The target, a plasmid stabilization system protein from the Terrabacteria group (possibly a single domain of it): MNKPKYNLSFLPIFQEDLYEVTYYITNALKNPGAAHRLLDDIEFAISKRLEMPLSFPKYQSSKLRKQVYYRINVRNFSIFYVVIGNTMEVRRLLYAKKNIDELLK

The starting design, a 75-residue minibinder: MSREEKVKAMKEAVDEYTEELRERVKETKTPEESEAIFEELAEKLKEKAKELKVDSQDASAMQFRLVLRSFLILQ

Computed backbone of the complex, before any changes:
Amino acid sequence: MNKPKYNLSFLPIFQEDLYEVTYYITNALKNPGAAHRLLDDIEFAISKRLEMPLSFPKYQSSKLRKQVYYRINVRNFSIFYVVIGNTMEVRRLLYAKKNIDELLK
Amino acid sequence: MSREEKVKAMKEAVDEYTEELRERVKETKTPEESEAIFEELAEKLKEKAKELKVDSQDASAMQFRLVLRSFLILQ
Repeated sequence: MNKPKYNLSFLPIFQEDLYEVTYYITNALKNPGAAHRLLDDIEFAISKRLEMPLSFPKYQSSKLRKQVYYRINVRNFSIFYVVIGNTMEVRRLLYAKKNIDELLK
Repeated sequence: MSREEKVKAMKEAVDEYTEELRERVKETKTPEESEAIFEELAEKLKEKAKELKVDSQDASAMQFRLVLRSFLILQ
């Protein structure tokens, strides 16, 4: 296969992660400009990864999992996705120093 | 239309729908009303992708773009 095309999908929990992060930056840190810029960076990073989502190192998890996770680092956050068929499915946006293996899946 | 022209048209639609969302939510009384407006605009974007024959990868990326642009408005 010369150039597989992948569709982009995201889980409802990823939308909740986005909401929590943007709400915190906007309201607790009082920095809506930073929230906007973070969303722009997330879009760029995901769109770029969508071109070749399998061409990156697999996330090395301490737990056994049914699916292989991949990580995108954006600022202080990590975006986690899997590839199912021709779909790049974005699952979580987690603060990079959180206990990631307990939160995935 | 070329792929580049289709994507440009879709980005312009996302910008237009984002501004329409921003204006219409000023008149809503509940979060559910605001979410309904968003869903209406997301469906319009899907219909525009079909009209322009945008491939599924670009269409799904543009839907995601609308979601991201709408987050700060819907809070």

The site combined a stretch of target loop and strand, from K5 to F10, with a helical surface that included F14, L18, Y19, E43, I46 and L50. The binder laid its third helix across both, with polar residues near the strand and mostly hydrophobic ones farther along. All structures and outcomes here are model predictions, untested by experiment.

## Step 1: position 61

Changing A to L at position 61, in the third helix, helped predicted binding. Alanine had only grazed the target's L8 and L50, whereas leucine packed against S47 and L50, probably filling spare room. The change was carried forward.

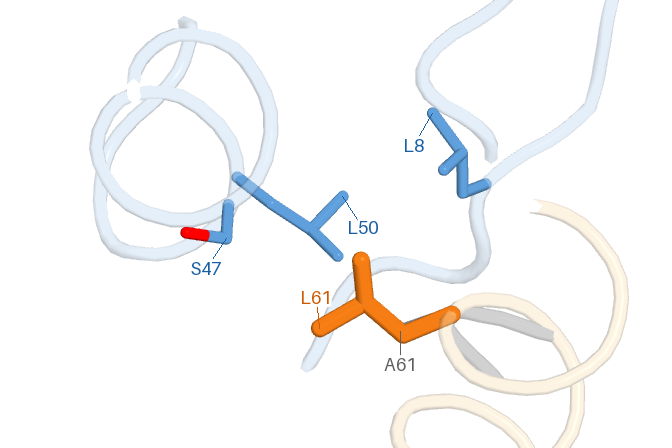
A to L at binder position 61, with the old side chain gray, the new one orange and target L8, S47 and L50 blue. Throughout, dashed lines are the polar contacts of just the one model drawn; some don't hold up in repeat predictions, and the text doesn't count them.

## Step 2: position 68

The verdict on L to D at position 68 was greatly reduced predicted binding. Leucine had rested against the target's L18 and E43; with aspartate, no reliable bound structure emerged. A negative charge beside both a hydrophobic residue and another acid was likely costly, and leucine stayed.

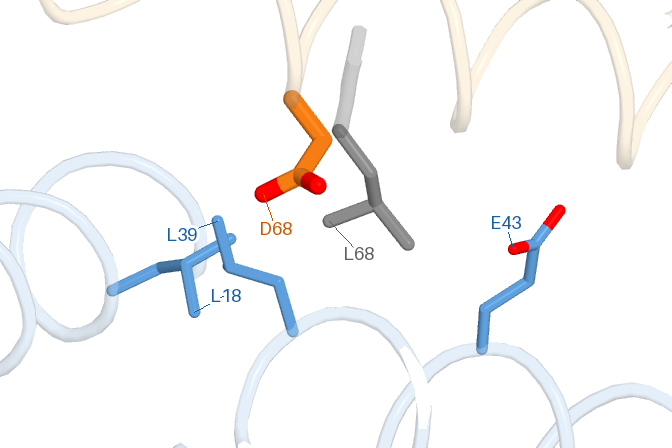
L to D at position 68, with target L18, L39 and E43.

## Step 3: position 55

The variant with D to K at position 55 underperformed the best design so far in predicted binding. This loop residue lost its salt bridge to the target's K5, and the binder's Q57 lost its backbone hydrogen bond to target N7. Lysine presumably replaced attraction with repulsion, and it was dropped.

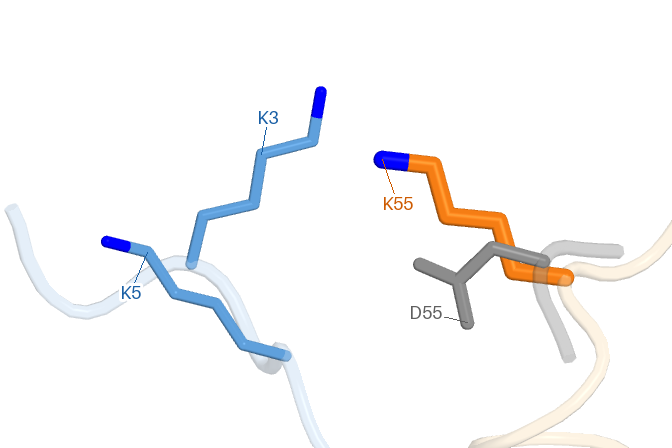
D to K at position 55, with target K3 and K5.

## Step 4: positions 55, 61, 67 and 75

Together, D to A at position 55, L to A at 61, V to L at 67 and Q to N at 75 were a major predicted setback and were discarded. The original residues had supplied the salt bridge to target K5, packing on S47, L50, F10, Y19 and Y23, and a hydrogen bond to T22. The variant could not be placed with confidence, and no single change could be blamed.

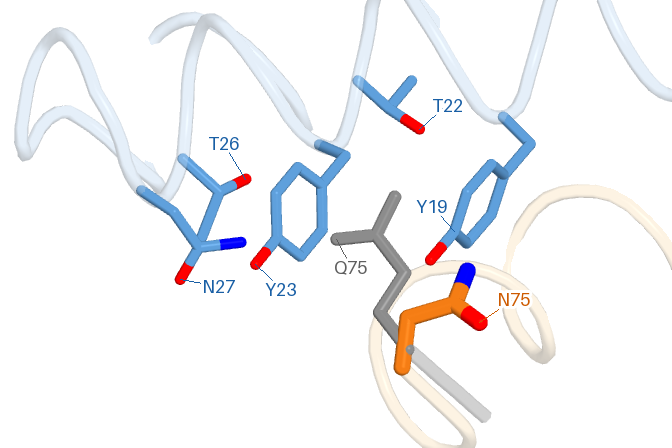
Q to N at position 75, with target Y19, T22, Y23, T26 and N27.

## Step 5: position 57

Changing Q to L at position 57 made predicted binding much weaker. Glutamine had packed on the target's Y6 and L50 while hydrogen-bonding to the Y6 backbone. Leucine's side chain cannot make that bond, which may be why its binding arrangement was uncertain. It was not kept.

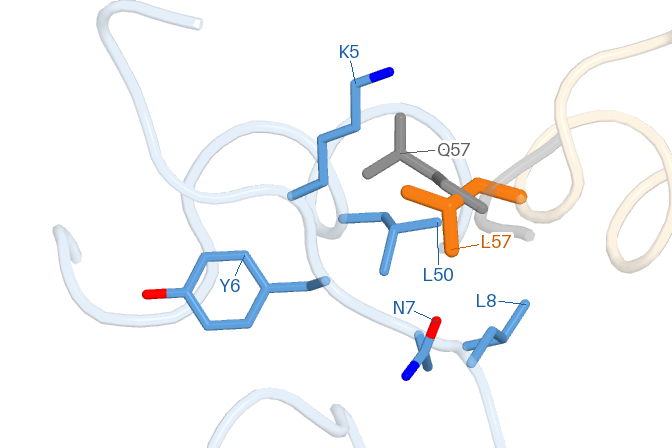
Q to L at position 57, with target K5, Y6, N7, L8 and L50.

## Step 6: position 60

For S to R at position 60, the computed call was far worse. Serine had nestled against the target's L8 and hydrogen-bonded to its backbone. Arginine gave no dependable model of the complex, perhaps being too large to sit so near the strand. Serine remained.

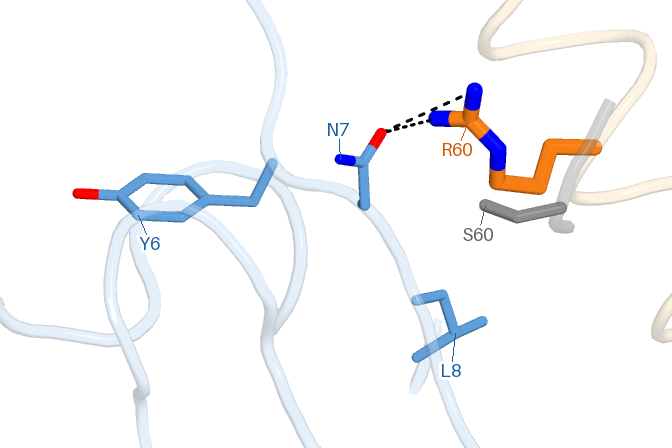
S to R at position 60, with target Y6, N7 and L8.

## Step 7: position 60

Changing S to V at position 60 hurt predicted binding badly. Valine still packed on the target's L8 but could not hydrogen-bond to it. The binder's S56 and Q57 also lost their bonds to target N7, and Q57 its packing on Y6. Even a modest, nonpolar enlargement seemed to unsettle this region, and it was rejected.

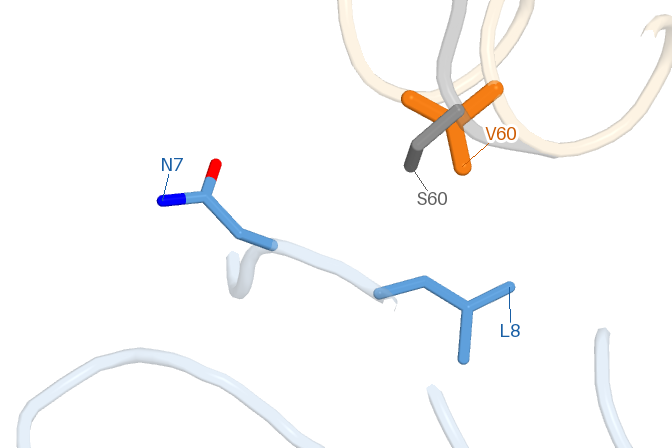
S to V at position 60, with target N7 and L8.

## Step 8: position 64

The verdict on F to L at position 64 was reduced predicted binding. Phenylalanine had spanned the target's L8, F10, F14 and I46, while leucine reached only F10 and I46. The binder's L68 gained contact with target L39, but its Q57 and S60 lost hydrogen bonds to the strand. The ring, which stayed, probably filled this hydrophobic patch better.

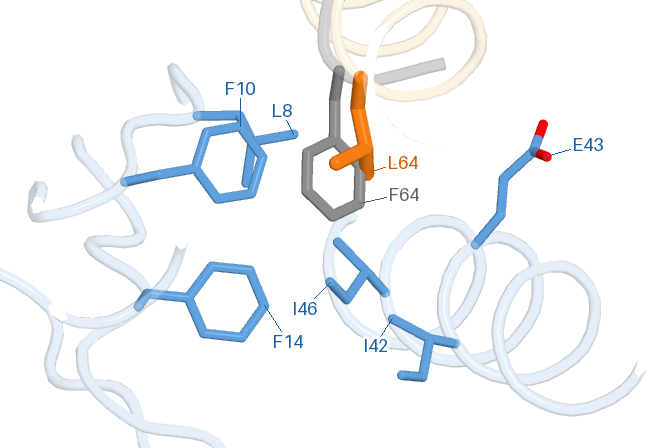
F to L at position 64, with target L8, F10, F14, I42, E43 and I46.

## Step 9: position 55

The variant with D to E at position 55 roughly paralleled the best design so far in predicted binding. Glutamate preserved the salt bridge to the target's K5, suggesting that charge mattered more than length. Aspartate was retained.

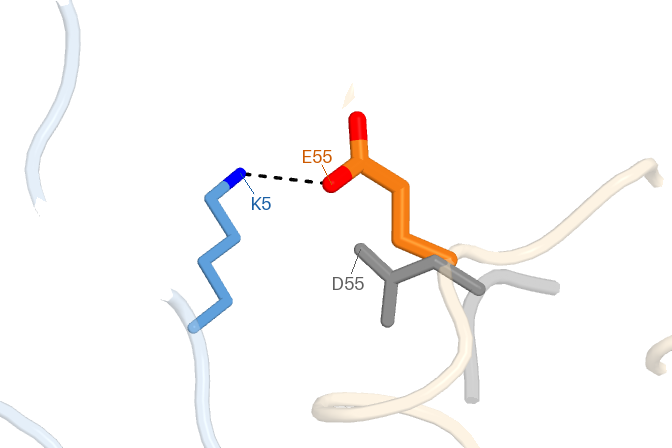
D to E at position 55, with target K5.

## Step 10: position 69

Changing R to N at position 69 was a large predicted setback. Arginine had formed a salt bridge with the target's E43; asparagine, shorter and neutral, made no lasting contact. The binder's Q57 also loosened from target Y6 and N7, although its L68 gained packing on L39. The salt bridge appeared valuable, and arginine stayed.

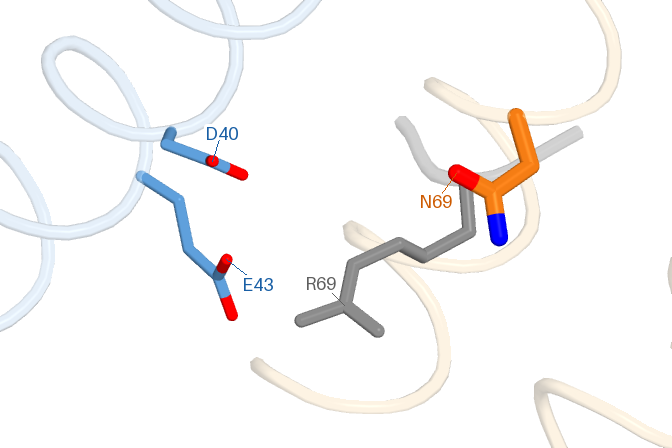
R to N at position 69, with target D40 and E43.

## Step 11: positions 11, 55, 57 and 64

Combining K to Y at position 11, D to E at 55, Q to R at 57 and F to L at 64 made predicted binding weaker. Position 11 stayed off the interface, and E55 kept the bridge to target K5. R57 packed on target L50 but lost glutamine's hydrogen bonds, while L64 gave up L8 and F14 and touched E43. Leucine at 64 had already hurt alone, but arginine's share was unknown. The set was dropped.

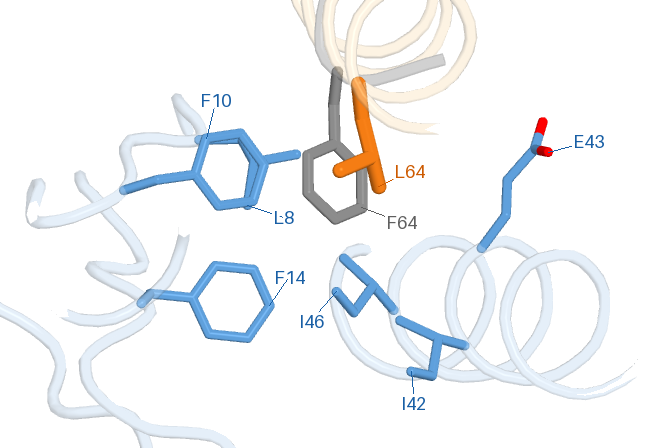
F to L at position 64, with target L8, F10, F14, I42, E43 and I46.

## Step 12: position 60

For S to Y at position 60, the prediction was far worse, with no trustworthy placement on the target. Like arginine and valine, tyrosine was bulkier than serine and presumably could not reproduce its close hydrogen bond to the target's L8 backbone. Serine again remained.

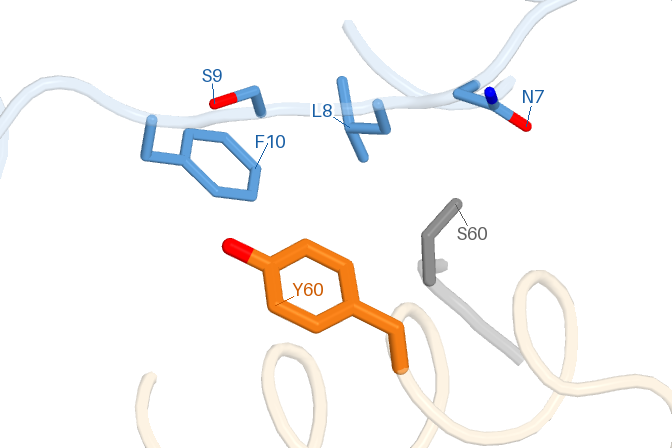
S to Y at position 60, with target N7, L8, S9 and F10.

## Step 13: position 57

Changing Q to H at position 57 helped predicted binding. Histidine kept the packing on the target's Y6 and L50 and added K5. However, glutamine's hydrogen bonds were absent from this model, as were the contacts of binder S56 with target N7 and binder L72 with target A35, so the contacts only partly explained the gain. A flat, polar ring may have suited this spot better than leucine had. Histidine was carried forward.

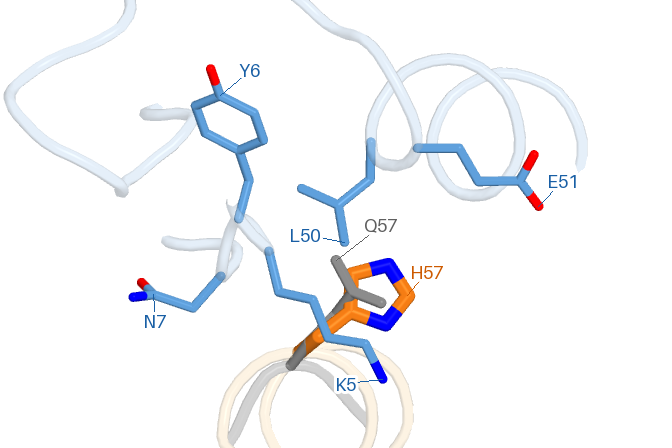
Q to H at position 57, with target K5, Y6, N7, L50 and E51.

## Step 14: position 71

The verdict on F to I at position 71 was improved predicted binding. Phenylalanine had lain against the target's L18 and Y19. Isoleucine packed on T22 instead, as did the neighboring binder residue L72. The smaller side chain may have let the helix end settle more comfortably, and it was kept.

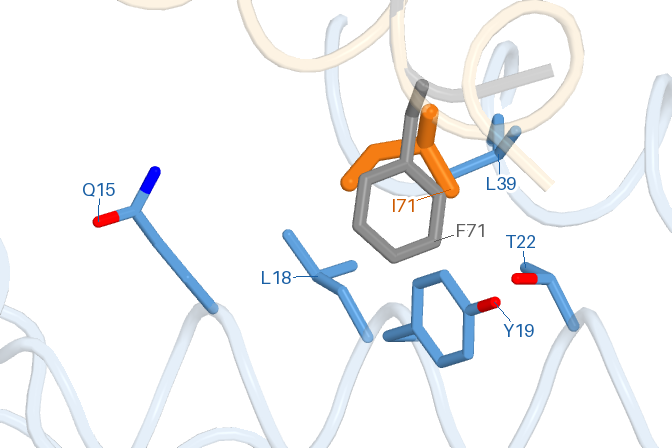
F to I at position 71, with target Q15, L18, Y19, T22 and L39.

## Step 15: position 35

The variant with E to Q at position 35, in the second helix, about matched the best design so far in predicted binding. Glutamate had made no steady contact, and glutamine merely brushed the target's Y19. It was not adopted here.

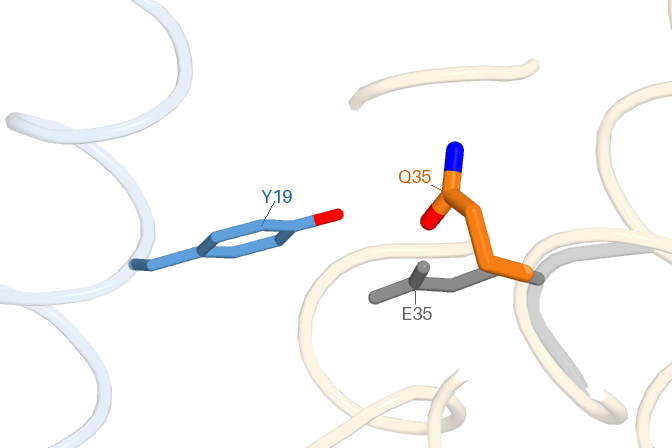
E to Q at position 35, with target Y19.

## Step 16: position 37

Changing I to V at position 37, also in the second helix, was predicted to be about neutral. Neither residue engaged the target, and new packing of the binder's V67 on target Q15 brought no clear benefit. Isoleucine stayed.

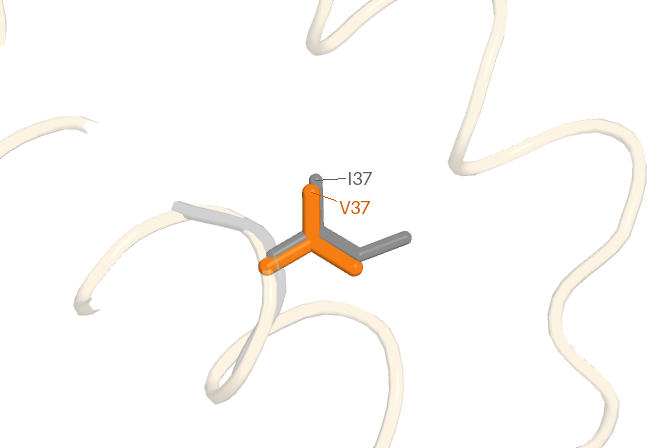
I to V at position 37, with no target residue near enough to draw.

## Step 17: position 44

Changing K to R at position 44 left predicted binding essentially no different. The swap preserved the charge at a second-helix position with no stable target contact, and the design remained as it was.

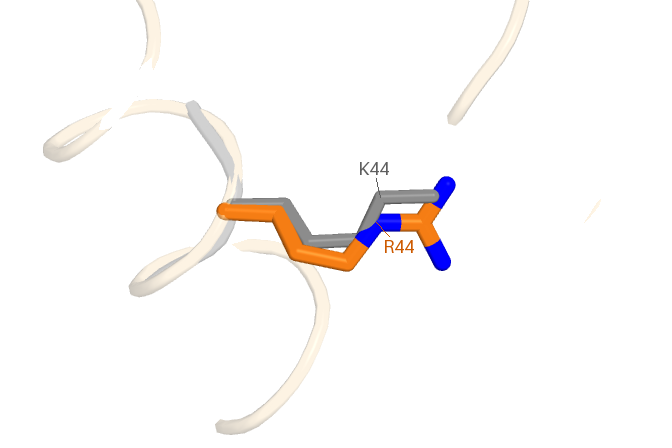
K to R at position 44, with no target residue near enough to draw.

## Step 18: positions 18, 35, 38 and 44

For T to V at position 18, E to Q at 35, F to L at 38 and K to R at 44 together, the computed call was better. None of the old residues had held steady contact with the target. Now Q35 hydrogen-bonded to target Q15 and L38 grazed it, while V18 and R44 stayed off the interface. The binder's F64 gained packing on target I42, and its V67 on Q15. The changes at 35 and 44 had been neutral alone and the others were never isolated, so the credit belonged to the set, which was kept.

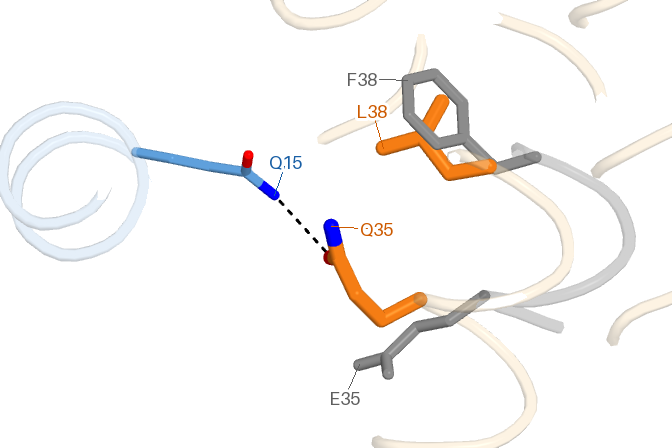
E to Q at position 35 and F to L at position 38, with target Q15.

## The final design

Step 18 gave the best design overall, predicted to bind far better than the start, with a confidently modelled interface. It carried V18, Q35, L38, R44, H57, L61 and I71. In this model, H57 hydrogen-bonded to the target's Y6 and N7, and I71 packed on L18, Y19 and L39.

Its sequence: MSREEKVKAMKEAVDEYVEELRERVKETKTPEESQAILEELAERLKEKAKELKVDSHDASLMQFRLVLRSILILQ

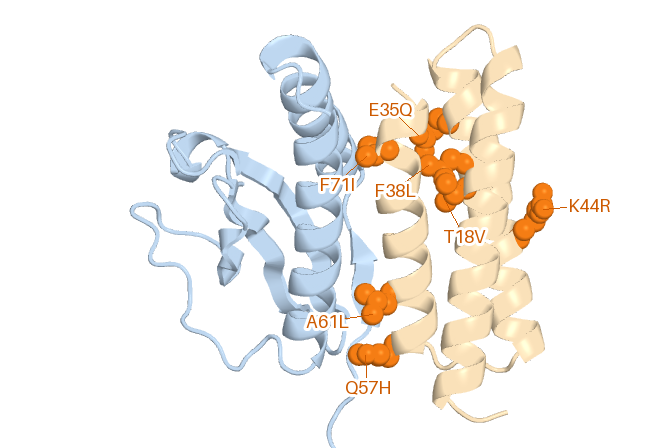
The whole final complex, with the target pale blue, the binder pale orange and side chains that differ from the start as orange spheres.

## What this target wants

The predictions favored a helix with a hydrophobic core of contacts: phenylalanine at binder position 64 against target L8, F10 and F14, leucine at 61 and 68, and isoleucine over phenylalanine at 71. Near the target's strand, they favored a small serine at 60 and a polar residue able to pack at 57, with histidine doing best. They also favored complementary charges, namely an acid at 55 for target K5 and arginine at 69 for target E43. The binder's R65, L72 and Q75 made further contacts but were never tested individually.

The changes to avoid, by these predictions, were larger residues at 60, leucine at 57 or 64, a positive charge at 55, an acid at 68 and loss of the arginine at 69.